Engineering an antibody Fv against citrate lyase acyl carrier protein

The target is the citrate lyase acyl carrier protein of Pectobacterium carotovorum subsp. carotovorum: MKIVKESLAGTFESSDLLVKVAPADGKLTVVINSEVMKQFGHQIKQVVNETLAALGVQEGTIIVDDKGALDCVIRARVQSAVLRATDGQQIEWETL

The starting antibody Fv is: VH: QVQLVQSGAEVKKPGASVKVSCKASGYTFTTHYMNWVRQAPGQGLEWMGDILPRTDFTQYDKKFQGRVTMTRDTSISTAYMELSRLRSDDTAVYYCARDSGYYFGPYGMAVWGQGTTVTVSS VL: DIQMTQSPSFLSASVGDRVTITCRASQGIEYLLAWYQQKPEKAPKRLIYAADILESGVPSRFSGSGSGTEFTLTISSLQPEDFATYYCQQSWSIVRTFGQGTKLEIK

Computed backbone of the complex, before any changes:
């Protein structure tokens, strides 16, 4: 999928996260910040990167600000932000 | 108490550079985005960019891209903003400002430095 | 960039008046709007965030409302200390932008 506009998903509530995406030609930048970065930083990075890969995202800026979300919530918010930032590209649900 | 203390006033000639410092205390410096905002005399507020000190990730307003560099020194909890190729219309008060959370600040800037006056005149 | 337009740019009012300042975004920003008060030669002070949440220590005569593209700051009974310049600011975009400001003066 291609990110063609800015979007935002999630909230600044405990056990949730904010995901912002923006277009960027020719590179993929993923910035992760978390209240639990020391304990779970690697796991958060893995979930975000796996979700982006499943969505076929190869370019863009993805900013994740996590307040202790579960992996399923992280996945859902990344999916929502990316889908909101597309121009109606088809979703391949089997790959998610 | 959360506090941002900025370096003192500067007078510069056109074409020079200025580097403003912002020393943070009362919180974990590395986990909060630091913003830089300026205000020309009698004018409104203008966001210049931000930095996440933990990763050195920066974002700049396009207006300043190529002239501004935001950095930090985590060992002394200090953020820096450097503006090069100064013009007379860069005369302004420059503020550092931190959001209220660990995050990219969706809620604006809760804590502000006292401001640094930069005067650019020939 | 998302343009933020405040109305009015200048407002003259008396102590005790109810005043309303509006802020319009050039595109939808959901609820991601803050209001600031700035007095001469001072740094701005955040009054309201998330469109309608009052900052701790801010008097209850201040309130915010709106979502999407239209937002309002209301002062229900103006006090002498409320004469200042007010700014809205969006945080929906990576590039944050402020309104041009509303200067509130004594009549």
């Amino acid at each position: 999928m291609k990110i063609v506009k800015e979007s935002l998903a999630g909230t600044f509530e405990s056990s949730d996260l904010l995901v912002k995406v923006a277009p960027a030609d020719g590179k993929l930048t993923v910035v992760i910040n978390s209240e639990v970065m020391k304990q779970f930083g690697h796991q958060i990075k893995q979930v975000v990167n796996e979700t982006l890969a499943a969505l076929g995202v190869q370019e863009g800026t993805i900013i994740v600000d996590d307040k202790g979300a579960l992996d399923c919530v992280i996945r859902a918010r990344v999916q929502s932000a990316v889908l909101r930032a597309t121009d109606g590209q088809q979703i391949e649900w089997e790959t998610l | 108490q959360v506090q941002l203390v900025q370096s003192g006033a500067e007078v510069k000639k056109p074409g020079a550079s200025v580097k403003v410092s912002c020393k943070a205390s009362g919180y974990t410096f590395t986990t909060h985005y630091m913003n830089w905002v300026r205000q020309a005399p009698g004018q409104g507020l203008e966001w210049m960019g931000d930095i996440l000190p933990r990763t050195d990730f920066t974002q700049y307003d396009k207006k300043f891209q190529g002239r501004v560099t935001m950095t930090r020194d985590t060992s002394i909890s200090t953020a820096y903003m450097e503006l090069s190729r100064l013009r007379s219309d860069d005369t302004a008060v420059y503020y550092c400002a931190r959001d209220s959370g660990y995050y990219f600040g969706p809620y604006g800037m809760a804590v502000w430095g006292q401001g640094t006056t930069v005067t650019v005149s020939s | 960039d998302i343009q933020m337009t405040q109305s009015p740019s200048f407002l003259s009012a008396s102590v005790g008046d109810r005043v309303t300042i509006t802020c319009r975004a050039s595109q939808g920003i959901e609820y991601l709007l803050a209001w600031y008060q700035q007095k001469p030669e001072k740094a701005p002070k955040r009054l309201i965030y998330a469109a309608d949440i009052l900052e701790s220590g801010v008097p209850s005569r201040f309130s915010g409302s709106g979502s999407g593209t239209e937002f309002t700051l209301t002062i229900s009974s103006l006090q002498p200390e409320d004469f200042a310049t007010y700014y809205c600011q969006q945080s929906w975009s990576i590039v944050r932008t402020f309104g041009q400001g509303t200067k509130l003066e004594i009549k």

The site lies mostly on the target's strands, where nonpolar L8, L18, V31 and I63 mix with polar E6, K20, N33, D65 and K67, while loops add F12 and E35. Binder residues are marked VH or VL, and unmarked residues belong to the target. Numbering is sequential along each chain. All structures and binding outcomes here are computed predictions, not measurements.

Trial 1 makes VH Y103H and VH Y107F in CDR-H3, and predicted binding parallels that of the starting design, which remains the running best. The tyrosine at VH 103 rests against F12, D65 and K67, whereas histidine moves to N33 and E35. VH Y102 takes over F12 and K67, which may compensate. The ring at VH 107 reaches F12 with or without its hydroxyl.

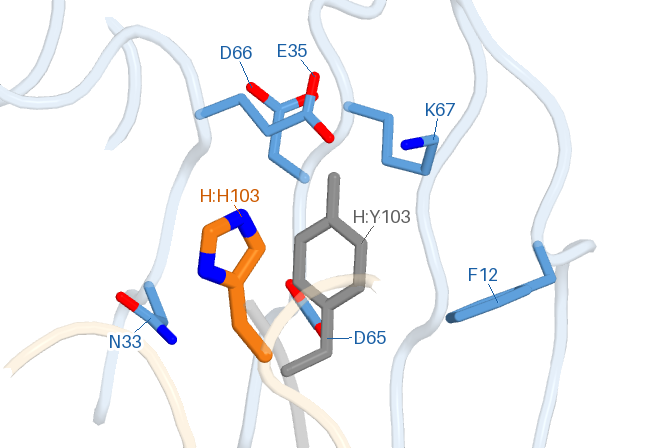
VH Y103H near target F12, N33, E35, D65, D66 and K67, with the old side chain gray, the new one orange and the target's residues blue. Only one of the repeated predictions is pictured each time, with dashes for its possible hydrogen bonds; the text counts only contacts that most of the models share.

In trial 2, the CDR-H3 variant VH Y102P with VH Y103F is modelled as equivalent to the running best. Proline gives up a backbone hydrogen bond to N33 and contact with E35. The new phenylalanine spans F12, N33, S34, E35 and D65, perhaps covering the vacated surface.

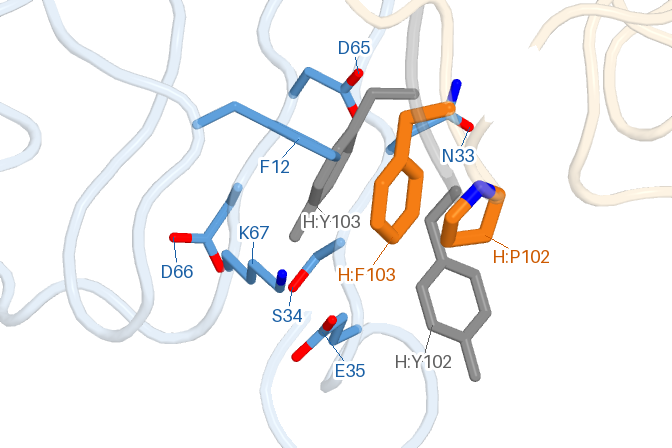
VH Y102P and VH Y103F with target F12, N33, S34, E35, D65, D66 and K67.

Trial 3 pairs VH Y102K with VH F104Y, and the predicted interface is about as good as the running best's. The original residues form backbone hydrogen bonds to N33 and D65, while their replacements only graze the surface around F12 and K67. The contacts do not explain why this costs so little.

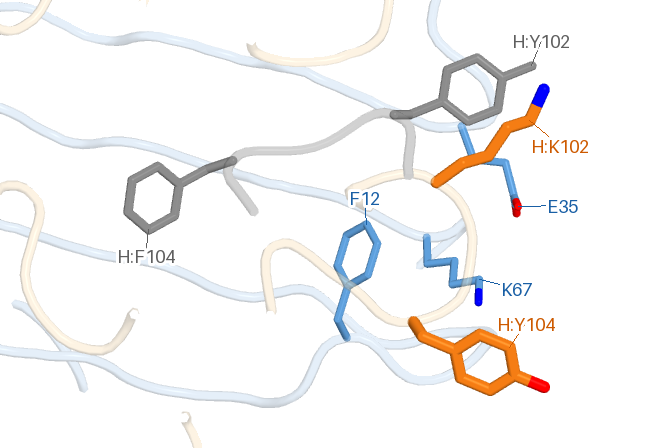
VH Y102K and VH F104Y with target F12, E35 and K67, the old binder overlaid on the new pose.

Trial 4 combines VH Y103F with VL L32A in CDR-L1, which probably decreases predicted affinity. The phenylalanine shifts toward V31, I32, N33, I63 and V64, and its backbone bonds to D65 in place of VH F104's. The short alanine loses leucine's contact with L8. Either change could be responsible.

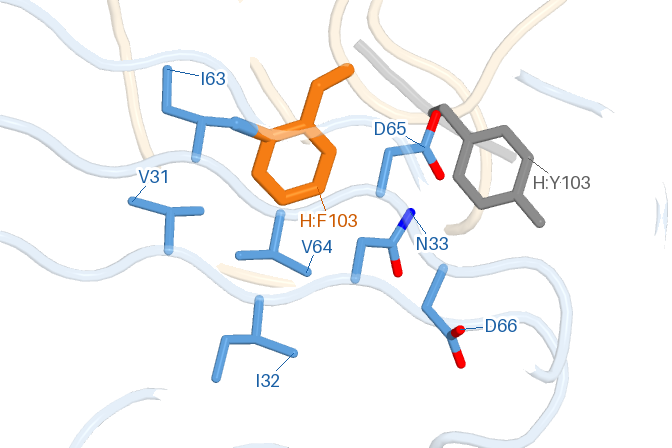
VH Y103F with target V31, I32, N33, I63, V64, D65 and D66.

In trial 5, VH Y103R is expected to leave complex formation essentially unaffected. Aromatic packing against F12, D65 and K67 gives way to a backbone hydrogen bond to K67. New contacts elsewhere, including VH F57 with T61, may offset the missing ring.

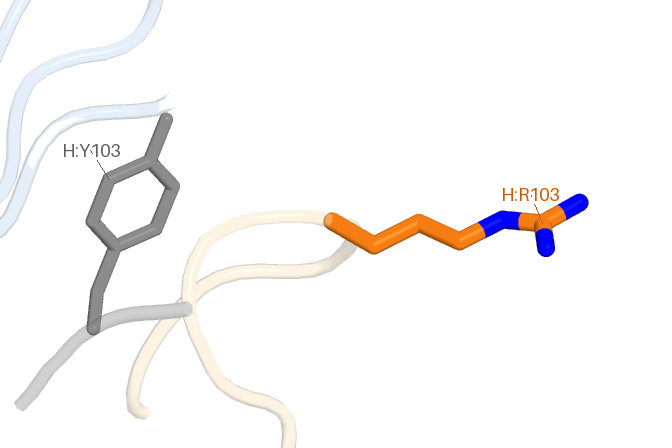
VH Y103R, the old binder overlaid on the new pose, with no target residue near enough to draw.

Trial 6 makes VH Y103F alone, and the variant underperforms the running best in predicted binding. Without its hydroxyl, the ring leaves F12 and K67 for N33, S34 and E35, and VH R54 loses its hydrogen bonds to I32 and N33. This rearrangement may be the cost, although histidine shifts similarly without penalty in trial 1.

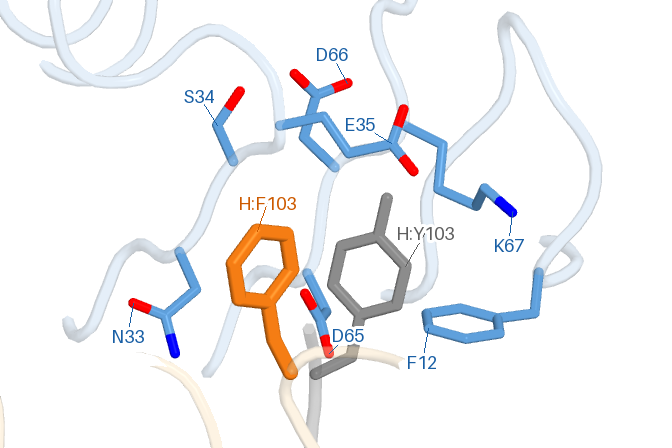
VH Y103F with target F12, N33, S34, E35, D65, D66 and K67.

In trial 7, the CDR-H1 variant VH T31D is modelled as a slightly improved binder and becomes the running best. Both residues bond to N33 through the backbone, and VH R54 loses its bond to I32. Aspartate adds a negative charge, but no new contact accounts for the gain.

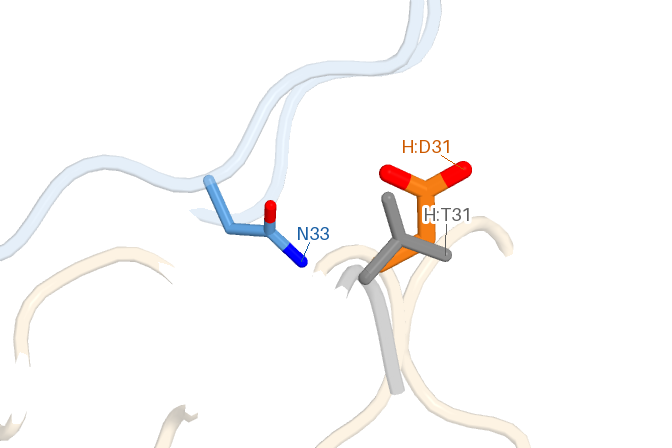
VH T31D with target N33.

Trial 8 makes VH D31Y and, in CDR-L3, VL I94K, and the predicted interface is far worse than the running best's. The old residues hold N33 and E6 through backbone hydrogen bonds, with the isoleucine lying against K20 and I63. The variant cannot be placed reliably on the target. Lysine beside K20 could be repelled, although the bulky tyrosine may also contribute.

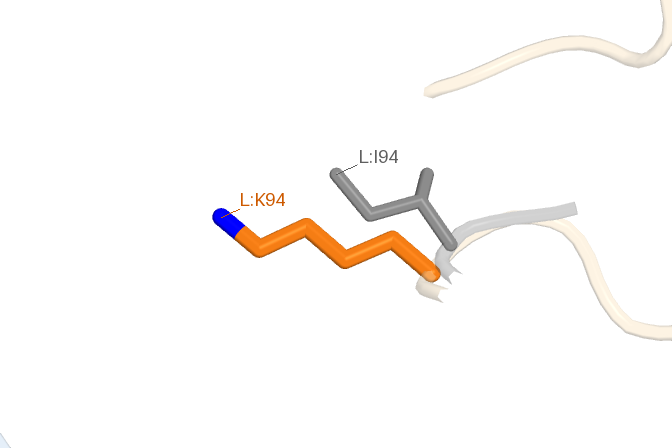
VL I94K, the old binder overlaid on the new pose, with no target residue near enough to draw.

In trial 9, VH G105F in CDR-H3 and VL W92N in CDR-L3 together sharply decrease predicted affinity. Beforehand, the tryptophan covers E6 and S7 and the glycine has no lasting contact. Afterward, no dependable binding arrangement emerges. Losing the broad indole ring could be costly, as could crowding a loop that relies on glycine's flexibility.

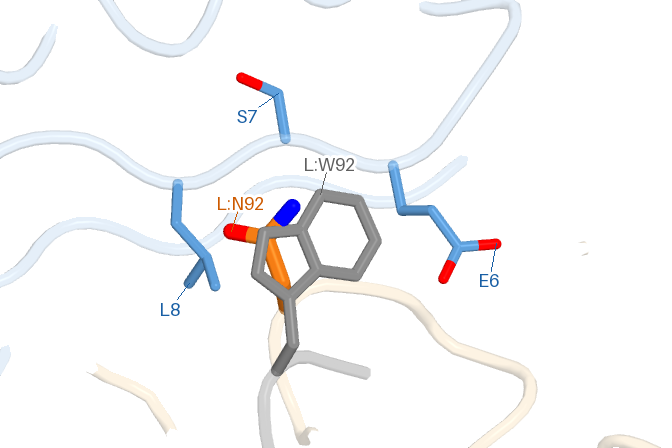
VL W92N with target E6, S7 and L8.

In trial 10, VH Y33N in CDR-H1 is predicted to leave complex formation much as it is, and is not kept. The tyrosine only brushes I63 and D65, and asparagine makes no persistent contact, suggesting that this ring contributes little.

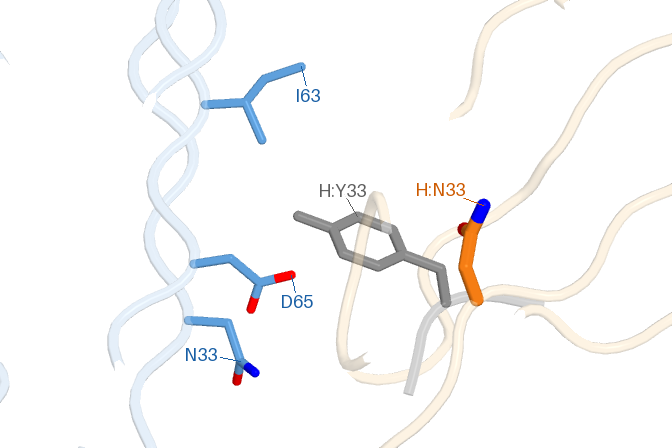
VH Y33N with target N33, I63 and D65.

Trial 11 combines VH F104H with VL I94L, and the variant outperforms the running best in predicted binding, so both changes are carried forward. In the preceding design VH F104 lies against F12, whereas histidine meets I63 and forms backbone hydrogen bonds to K20 and D65. Leucine retains isoleucine's contacts with E6, K20 and I63 and adds A22 and T61. Its branch sits farther from the backbone, which may fit this patch better, and a polar ring may suit the charged neighbors of VH 104. Neither change can take sole credit.

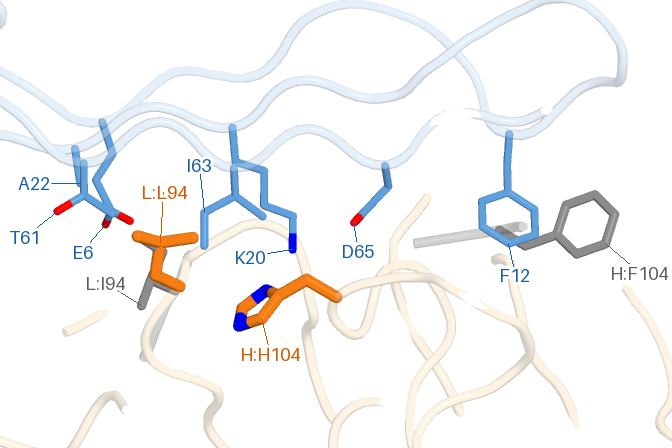
VH F104H and VL I94L with target E6, F12, K20, A22, T61, I63 and D65.

In trial 12, the variant with VH Y103F and, in CDR-L1, VL E30D is modelled as equivalent to the running best, which stays. Phenylalanine loses the tyrosine's hydrogen bond and packing with E35 but keeps F12, D65, D66 and K67. The shorter aspartate gives up only a glancing contact with L8.

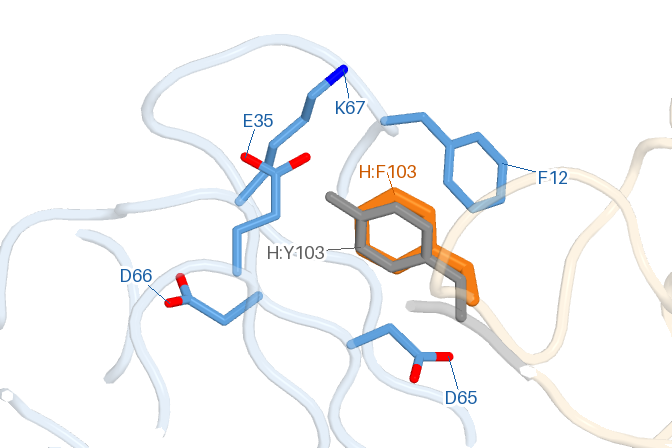
VH Y103F with target F12, E35, D65, D66 and K67.

Trial 13 pairs VH Y103H with VL S91E in CDR-L3, and the predicted interface roughly equals the running best's. Glutamate preserves serine's backbone hydrogen bond to K20. The new histidine merely skims E35 and K67, and VH H104 loses its backbone bonds. Fresh contacts from VH Y102 to K67 and VH P106 to D65 may compensate.

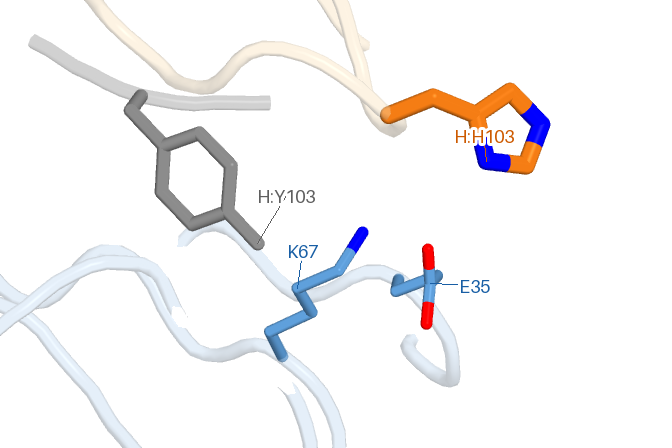
VH Y103H with target E35 and K67, the old binder overlaid on the new pose.

In trial 14, VH F57Y in CDR-H2 and VL W92F together decrease predicted affinity. Tyrosine keeps T29, V31 and I63 but loses T61, while the smaller ring at VL 92 keeps E6 and L8 but loses S7. An added hydroxyl on a largely nonpolar patch and a reduced aromatic surface are both plausible causes.

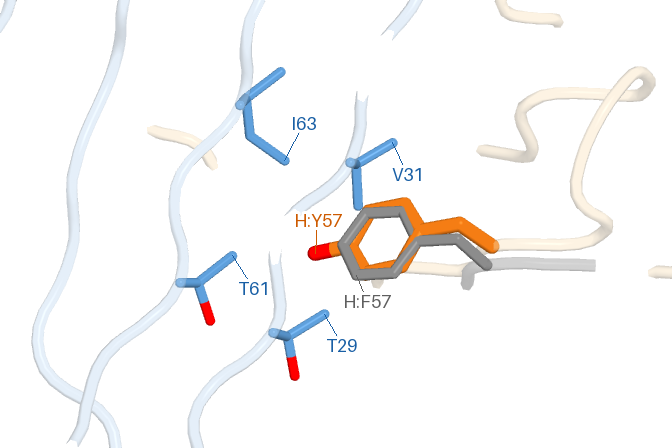
VH F57Y with target T29, V31, T61 and I63.

In trial 15, VH R54Q in CDR-H2 with VL L94Y is predicted to strongly disfavor complex formation. Glutamine loses arginine's hydrogen bond to N33. Tyrosine gains bonds to the backbones of K20 and T61, yet VH D31 releases N33 and VH F57 leaves T29 and V31. The larger ring may gain its local contacts at the expense of the wider fit, though the lost arginine could matter as much.

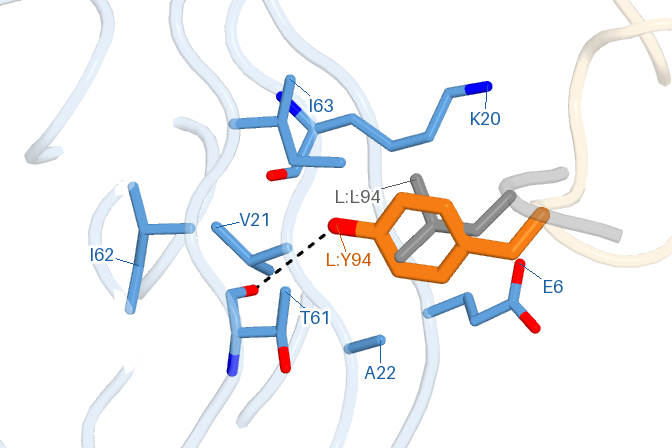
VL L94Y with target E6, K20, V21, A22, T61, I62 and I63.

Trial 16 makes VH H104K and VH P106L in CDR-H3, and predicted binding falls below that of the running best. Lysine forms a salt bridge with D65 but gives up the backbone bonds to K20 and D65. Leucine meets L8 and L18 instead of proline's partner, F12. Removing the rigid proline may reshape the loop, and the new charge pair is not enough to rescue the variant.

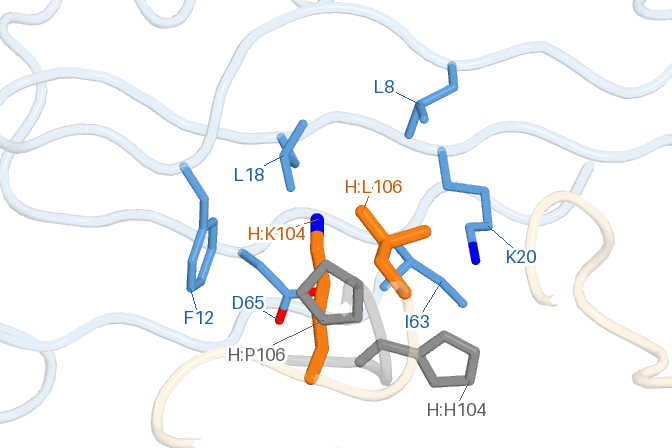
VH H104K and VH P106L with target L8, F12, L18, K20, I63 and D65.

In trial 17, the variant with VH T55V in CDR-H2 and VH Y103F is modelled as a slightly improved binder, and both changes are kept. Threonine has no stable contact, whereas nonpolar valine lightly touches V31. Phenylalanine loses E35 and D66 but holds F12, D65 and K67, and VL Y31 also reaches F12. Trial 12 hints that the valine helps, but no variant isolates it.

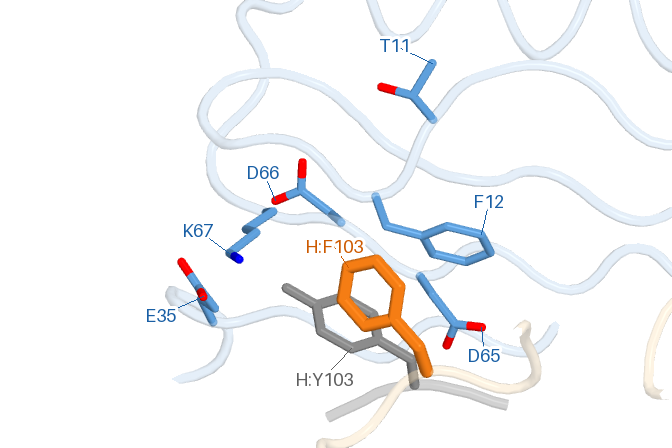
VH Y103F with target T11, F12, E35, D65, D66 and K67.

The best design overall carries VH T31D, VH T55V, VH Y103F, VH F104H and VL I94L. It is predicted to bind far better than the start, with moderate confidence in the modelled interface.

Its sequence is: VH: QVQLVQSGAEVKKPGASVKVSCKASGYTFTDHYMNWVRQAPGQGLEWMGDILPRVDFTQYDKKFQGRVTMTRDTSISTAYMELSRLRSDDTAVYYCARDSGYFHGPYGMAVWGQGTTVTVSS VL: DIQMTQSPSFLSASVGDRVTITCRASQGIEYLLAWYQQKPEKAPKRLIYAADILESGVPSRFSGSGSGTEFTLTISSLQPEDFATYYCQQSWSLVRTFGQGTKLEIK

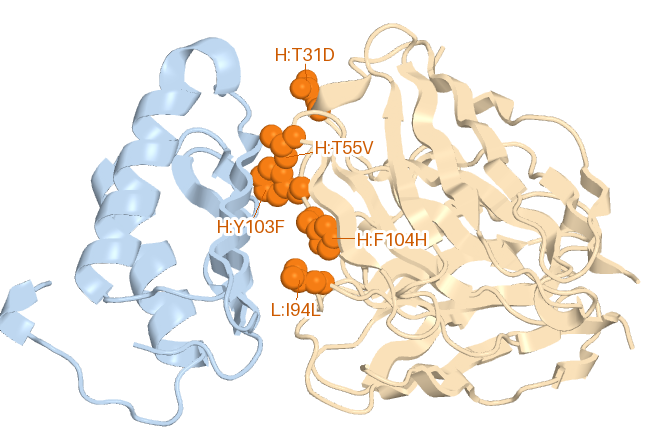
The final complex, with the target pale blue, the binder pale orange and side chains that differ from the start as orange spheres.

The predictions favor a binder that combines backbone hydrogen bonds with well-fitted nonpolar packing. The bonds run from VH D31 and VH Y102 to N33, from VH H104 to K20 and D65, from VL S91 to K20, and from VL L94 to E6. For packing, they favor phenylalanine at VH 57 over V31 and I63, tryptophan at VL 92 over E6, S7 and L8, and a cluster around F12 that includes VH F103, VH P106 and VH Y107. The clearest predicted gain pairs a polar ring at VH 104 with leucine at VL 94. VH 103 accepts several side chains, but phenylalanine's value there depends on the rest of the design.

The predictions argue against lysine or tyrosine at VL 94, smaller residues at VL 92, tyrosine at VH 31 or VH 57, lysine at VH 104, and replacing VH R54, VH G105 or VH P106. Each of these cautions comes from paired changes, so the blame for any single one remains uncertain.